Minibinder variants against a Snodgrassella peptidase-domain protein

The target is a peptidase S24/S26A/S26B/S26C domain-containing protein from Snodgrassella. Its site consists of a strand near the C-terminus, a neighboring helix and the surrounding loops.

Target sequence: MIPIYETNQENQLIDLQQYLIRNQPATIAVRCGNESMRDAGISTGDILIIDRSIEAQNGNVVMADIGNAFTIRRLVLINGISWLNSDNSATSFDNYAFQPDKDMAIIGVVTFVIKAVR

Starting minibinder, 67 residues: MYYVFFFDPRLRFLDEVVLREAREAERSLEEARRYFRERGARVYYFVVTPSPRSAEILREAIRFAAQ

The predicted pose of the binder on its target:
Amino acid sequence: MIPIYETNQENQLIDLQQYLIRNQPATIAVRCGNESMRDAGISTGDILIIDRSIEAQNGNVVMADIGNAFTIRRLVLINGISWLNSDNSATSFDNYAFQPDKDMAIIGVVTFVIKAVR
Amino acid sequence: MYYVFFFDPRLRFLDEVVLREAREAERSLEEARRYFRERGARVYYFVVTPSPRSAEILREAIRFAAQ
């Protein structure tokens, strides 16, 4: 279920989210809360459609649980080590070595970015 | 490759464009908004995916909704 936080814009976004989610049963929607992936075309307020059934591959944008927060990052494999990297040349954000045995998990792959403009 | 789908406020499909780079999306948006405004339509939603598989899923959903 997608939480509803705004009235008029939320109703329109929910219709689009339900359209996309109806066709992908392991899919959830989250609102992006920061600019860590700005150069990948993801900005604060965008709705991200995340498919939990896809095994993440090198280069995918993923939602990850890093133990104390959820974050949106690019999965990058460097010399057999997985990294969760930001993608914003204007502002620095943390990168994380992905350590699944340390309370880290990839929740799913971002398959769509939904933007609304009046 | 980035697959960009434009919809009006009632979620009616308007057009799809394919871009090589994410930064082209802003220019493509302004062009689409102008084009459809002149034809009595308003581009409101932009759905972007880098995945050809996800783009095909959305194309099938659009075709099904048009029946």

The binder's third strand pairs with the target through backbone hydrogen bonds, from binder Y44, F46 and V48 to target V117, K115 and V113. Its second helix lies against target Y19, L20 and F112. Every statement about binding rests on a prediction of the interface, with structures and outcomes alike computed rather than measured. Each mutant is made from, and compared with, the baseline, meaning the best design up to that point.

1. T49K changes a third-strand threonine that hydrogen bonds to the backbone of target T111 and rests against target F112. The mutant comes out far behind in the prediction and has no reliable placement on the target. A long, charged lysine probably cannot reproduce the short polar contact that threonine makes.

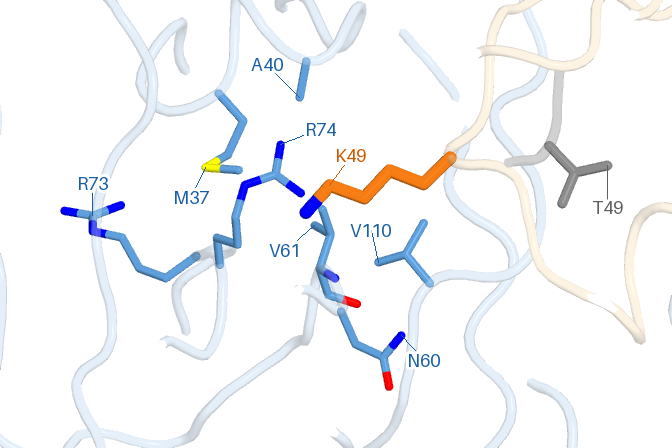
T49K overlaid on the baseline pose near target N60, V61 and V110, with the old side chain gray, the new one orange and target residues blue. Only one of the repeated predictions is pictured each time, with dashes for its possible hydrogen bonds; the text counts only contacts that most of the models share.

2. Y45S replaces a tyrosine on the same strand that touches target Q12, L13, L16 and A116. The mutation is predicted to destabilize the complex severely, and no dependable binding mode emerges. Serine is likely too small to span the gap between the target's helix and strand as the ring does.

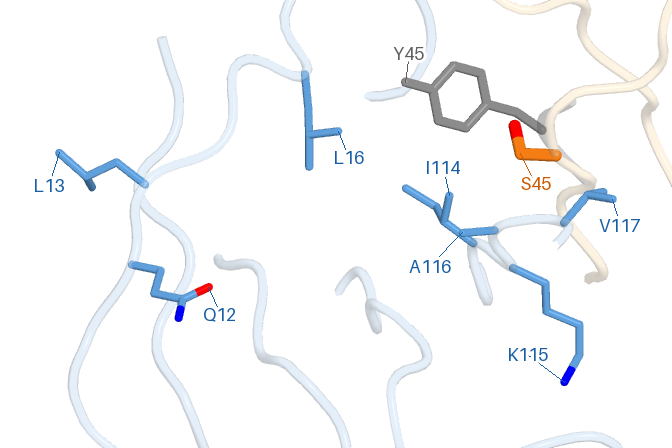
Y45S with target Q12, L13, L16 and A116.

3. I62M alters a second-helix residue whose backbone hydrogen bonds to target Y19. The modelled interaction gets weaker, and the binder's position becomes uncertain. A backbone bond does not explain a side-chain preference, though methionine's flexibility may be a cost.

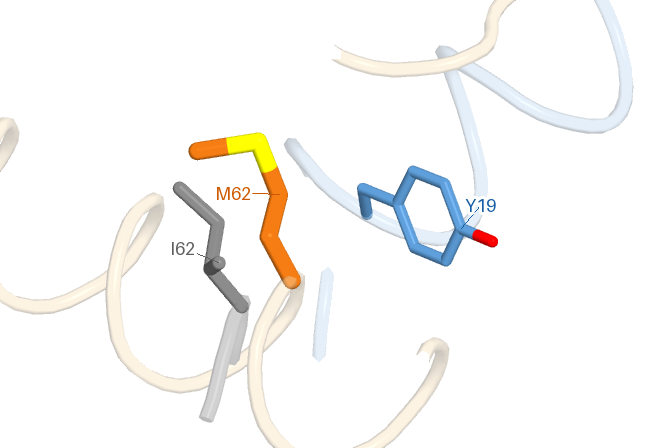
I62M beside target Y19.

4. Y45V, V47R and L58W come together. On the strand, Y45 contacts target Q12, L13, L16 and A116, and V47 contacts target L16, F112 and I114; on the second helix, L58 meets target Y19, L20 and F112. The predicted effect is strongly negative, with no trustworthy pose. Burying arginine among nonpolar residues is a plausible cause, but the lost tyrosine or bulky tryptophan could matter as much.

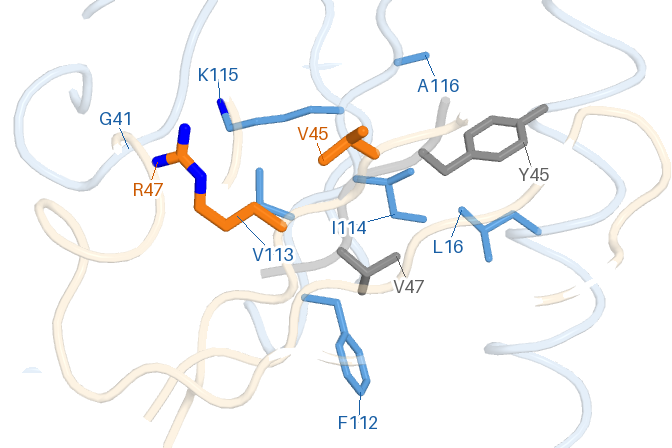
Y45V and V47R overlaid on the baseline pose, with target L16, F112, I114 and A116.

5. L11V, V43L and I62V change a loop leucine lying against target D15 and L16, a loop valine grazing target V117, and the helix residue bonded to target Y19. The set is predicted to be very harmful. No well-defined complex results; shortening two side chains may loosen the packing, but the three effects cannot be separated.

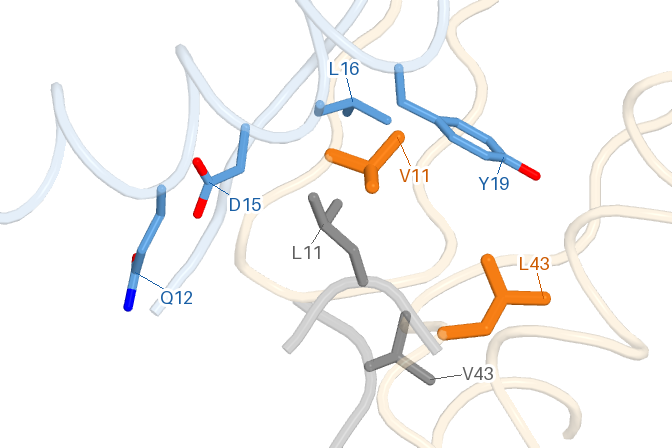
L11V and V43L overlaid on the baseline pose, with target Q12, D15, L16 and Y19.

6. I62Y puts an aromatic ring on the residue whose backbone bonds to target Y19. This mutant comes out behind in the prediction. Its placement is too uncertain to read contacts from, but the ring may fit poorly where isoleucine sits.

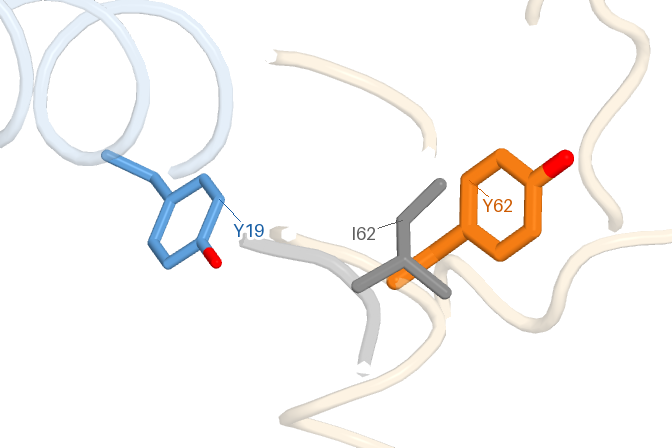
I62Y beside target Y19.

7. I62F places a ring without the hydroxyl at the same spot next to target Y19. The modelled interaction gets much weaker, again without a settled pose. Taken with I62Y, this suggests a problem of ring size or shape, although nothing in the contacts explains why phenylalanine fares worse.

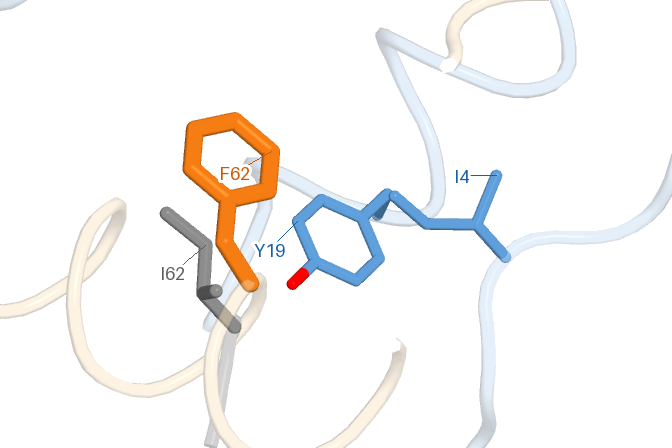
I62F with target I4 and Y19.

8. I62L exchanges the isoleucine next to target Y19 for its isomer. The mutation is predicted to be harmless but brings no clear gain, so the starting design remains the baseline. Leucine leans on target Y19, and binder Y45 gains a hydrogen bond to target Q12. A branched aliphatic side chain of this size seems to suit the position.

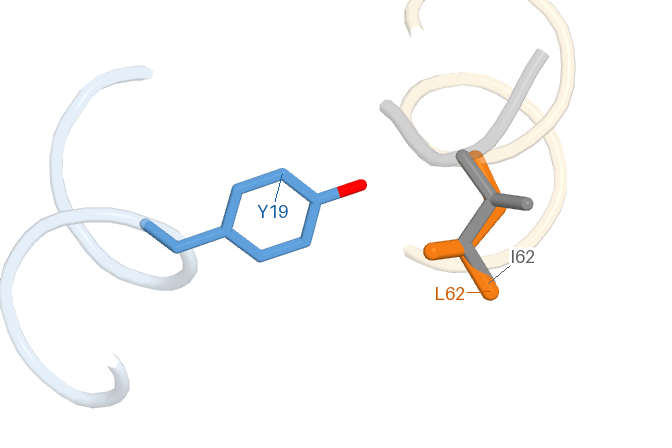
I62L beside target Y19.

9. F46I changes a third-strand residue that pairs with the backbone of target K115 and lies against both it and target V117. The predicted effect is strongly positive, and the mutant becomes the baseline. Isoleucine keeps the backbone bond and the V117 contact but no longer presses on K115. Binder A22 reaches target A40, binder Y45 bonds to the backbone of target Q9, and binder L11 trades target D15 for Q12. Removing the bulky ring may let the surrounding surfaces settle together.

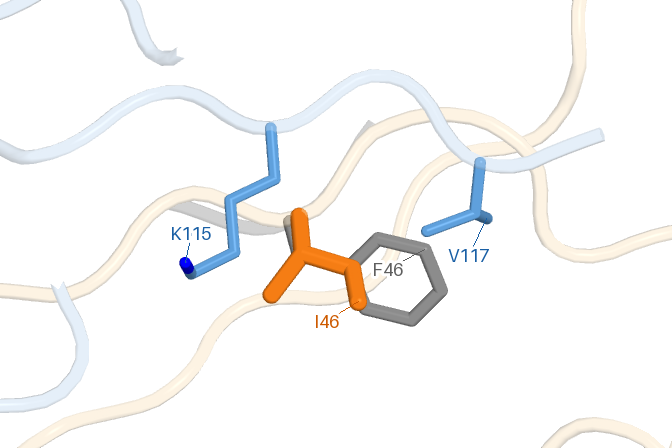
F46I with target K115 and V117.

10. I46D puts an acid in place of that isoleucine, which bonds to target K115 and touches target V117. The mutation is predicted to destabilize the complex greatly, leaving no credible pose despite the nearby lysine. Aspartate is a poor strand former, and partly burying its charge is probably costly.

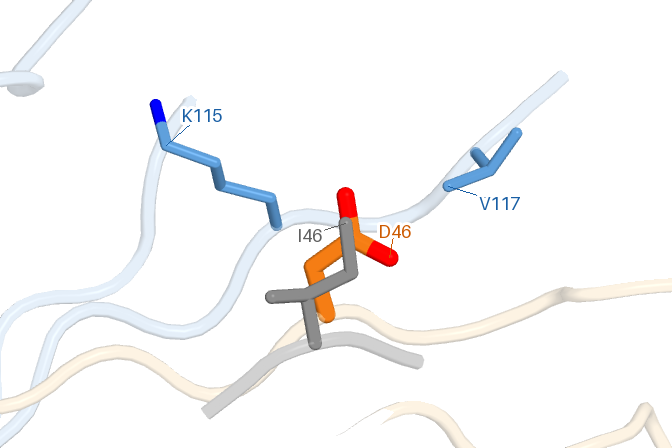
I46D with target K115 and V117.

11. S54V replaces a second-helix serine that sits against target F112. In the prediction, the mutant falls far behind, and its binding mode is unresolved. Valine branches close to the backbone, which may crowd this spot or strain the helix.

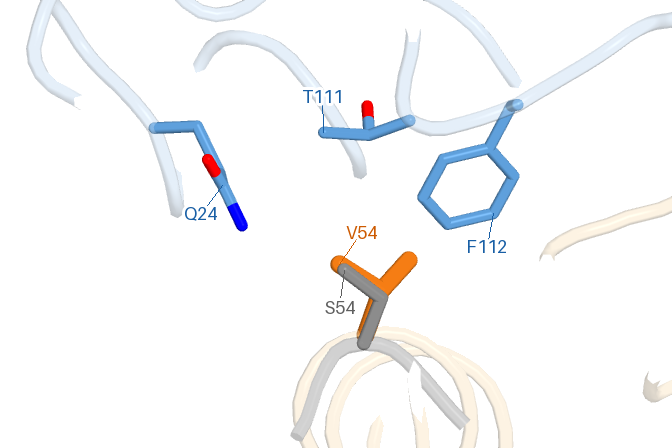
S54V with target Q24, T111 and F112.

12. A25I enlarges a first-helix alanine that has no consistent contact with the target. The mutation is predicted to be helpful and joins F46I in the baseline. Isoleucine only brushes target G41, and a hydrogen bond from binder Y44 to target Q9 disappears. It may fill space at the rim of the interface, but so light a contact does not fully explain the gain.

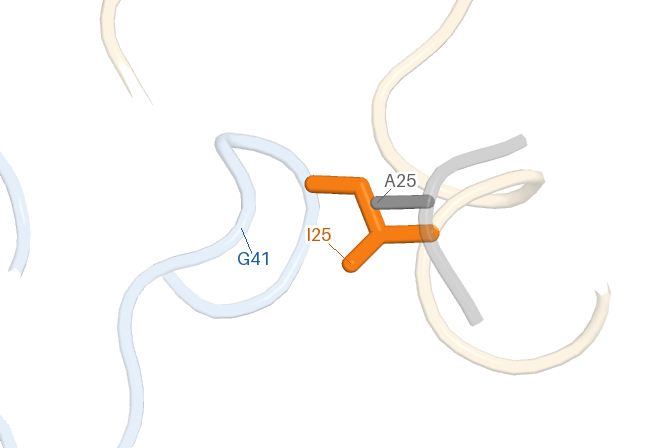
A25I near target G41.

13. R33K swaps a first-helix arginine that hydrogen bonds to the backbone of target R118. The modelled interaction is essentially unchanged, and the baseline keeps arginine. Lysine gives up the bond and rests on target V117, suggesting that the bond is dispensable or that the new contact offsets its loss.

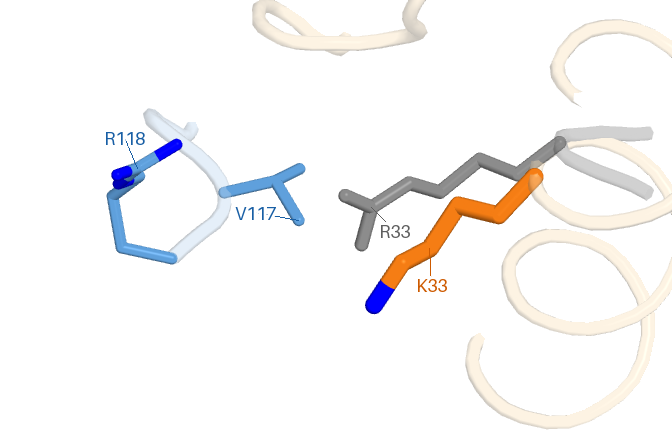
R33K with target V117 and R118.

14. R10D, V47I and T49L affect one loop position and two strand positions. R10 has no lasting target contact, V47 touches target F112 and I114, and T49 meets target F112 and bonds to the backbone of target T111. Together they are predicted to be highly harmful, and the binder cannot be placed reliably. As with T49K, the threonine hydroxyl is lost, a likely contributor, though the other two mutations may share the blame.

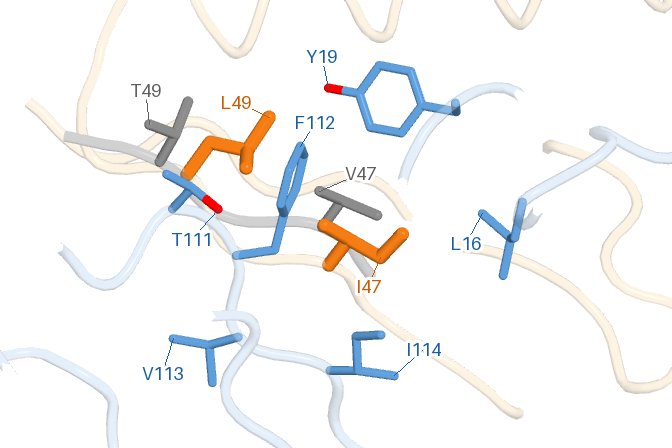
V47I and T49L with target L16, T111, F112 and I114.

15. L11I alters the loop leucine, which in this baseline touches target L16. The mutant comes out about level in the prediction and is not carried forward. The binder shifts, with I11 meeting target D15 and L16. Binder Y45 gains a bond to target Q12 and contact with target L16, while binder V47 loses target I114, so gains and losses may cancel.

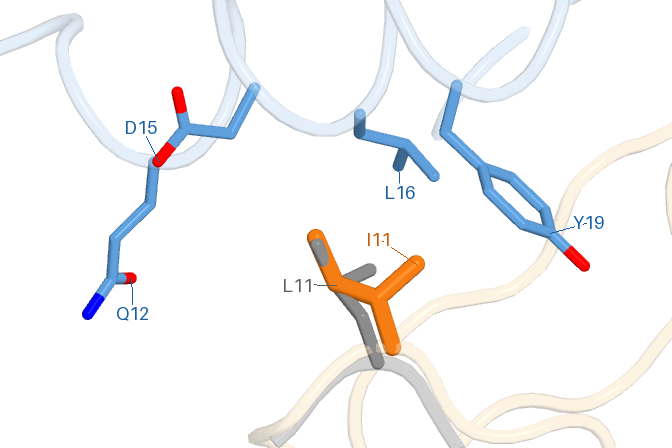
L11I with target Q12, D15, L16 and Y19.

16. Y44A, I46T and A61L span the third strand and second helix. Y44 touches target A116 and V117 and pairs with the latter's backbone, I46 pairs with target K115 and touches V117, and A61 meets target Y19. The predicted effect is neutral, and the baseline stands. Both strand bonds survive, although the smaller side chains lose their packing. Binder L61 touches target Y19 and N23, and the backbones of A44 and L61 bond to target Q9 and Y19, respectively. Binder L11 adds target D15, and binder Y45 adds target Q9 and a bond to the backbone of target L13. These additions may compensate for the losses.

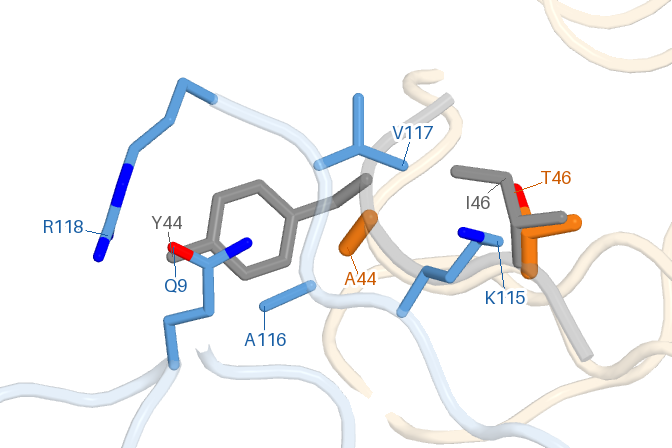
Y44A and I46T with target Q9, K115, A116 and V117.

17. L29I, I46A and S54H change a first-helix leucine on target V117, the strand isoleucine at target K115 and V117, and the second-helix serine on target F112. The combination is predicted to stabilize the complex and becomes the baseline. In a shifted pose, I29 still touches V117, A46 keeps only its backbone bond, and H54 covers target T111 and F112. Target K115 now meets binder I25 and forms a salt bridge with binder E26. Binder L11 gains target D15, while binder Y44 stops packing against target V117. Alanine may give the first helix room to approach, and histidine may add useful surface, but no single mutation can be credited.

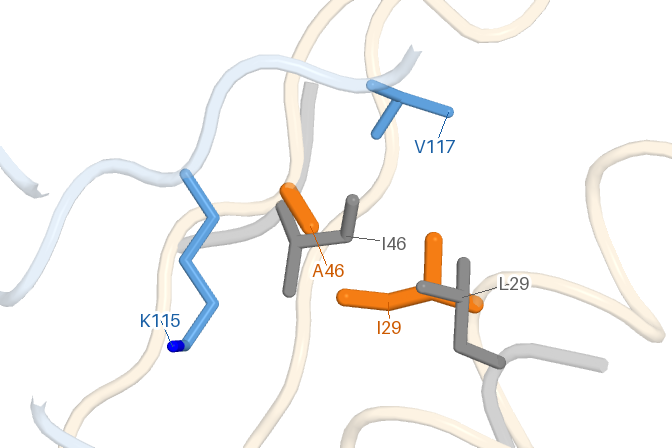
I46A and L29I with target K115 and V117.

Mutant 17 is the best design overall and comes out far ahead of the start in the prediction. Relative to the start, it carries A25I, L29I, F46A and S54H.

Final sequence: MYYVFFFDPRLRFLDEVVLREAREIERSIEEARRYFRERGARVYYAVVTPSPRHAEILREAIRFAAQ

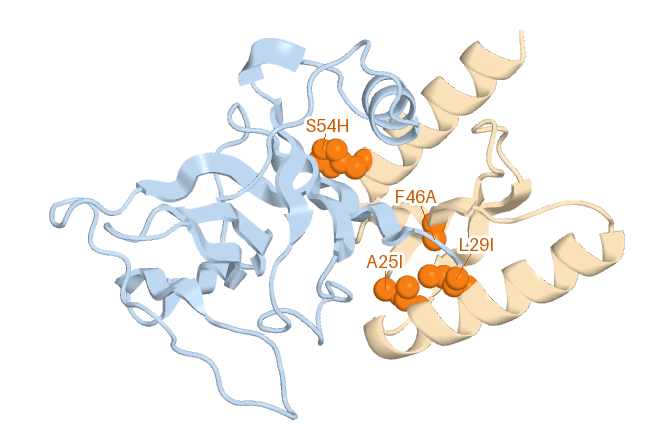
The whole final complex, with the target pale blue, the binder pale orange and the side chains that differ from the start as orange spheres.

The predictions favor a binder that pairs a strand with target V113, K115 and V117 and covers the nonpolar patch formed by target L16, Y19, L20, F112 and I114. Binder positions 44, 46 and 48 supply the backbone bonds. Along that strand, the favored side chains are a large tyrosine at 45 and a hydrogen-bonding threonine at 49. Binder V47 and L58 sit on the patch and are reasonable to keep aliphatic, though they are varied only in combinations.

At binder position 46, isoleucine is strongly favored over phenylalanine, and smaller uncharged residues are accommodated alongside other mutations. Position 62 suits isoleucine or leucine, and position 54 takes serine or, in the final combination, histidine. On the first helix, isoleucine is preferred to alanine at 25, and the final model places binder E26 against target K115 and binder I29 against target V117. The conservative swaps L11I and R33K are tolerated. The predictions argue against serine at 45, aspartate at 46, lysine at 49, valine at 54, and methionine or an aromatic ring at 62.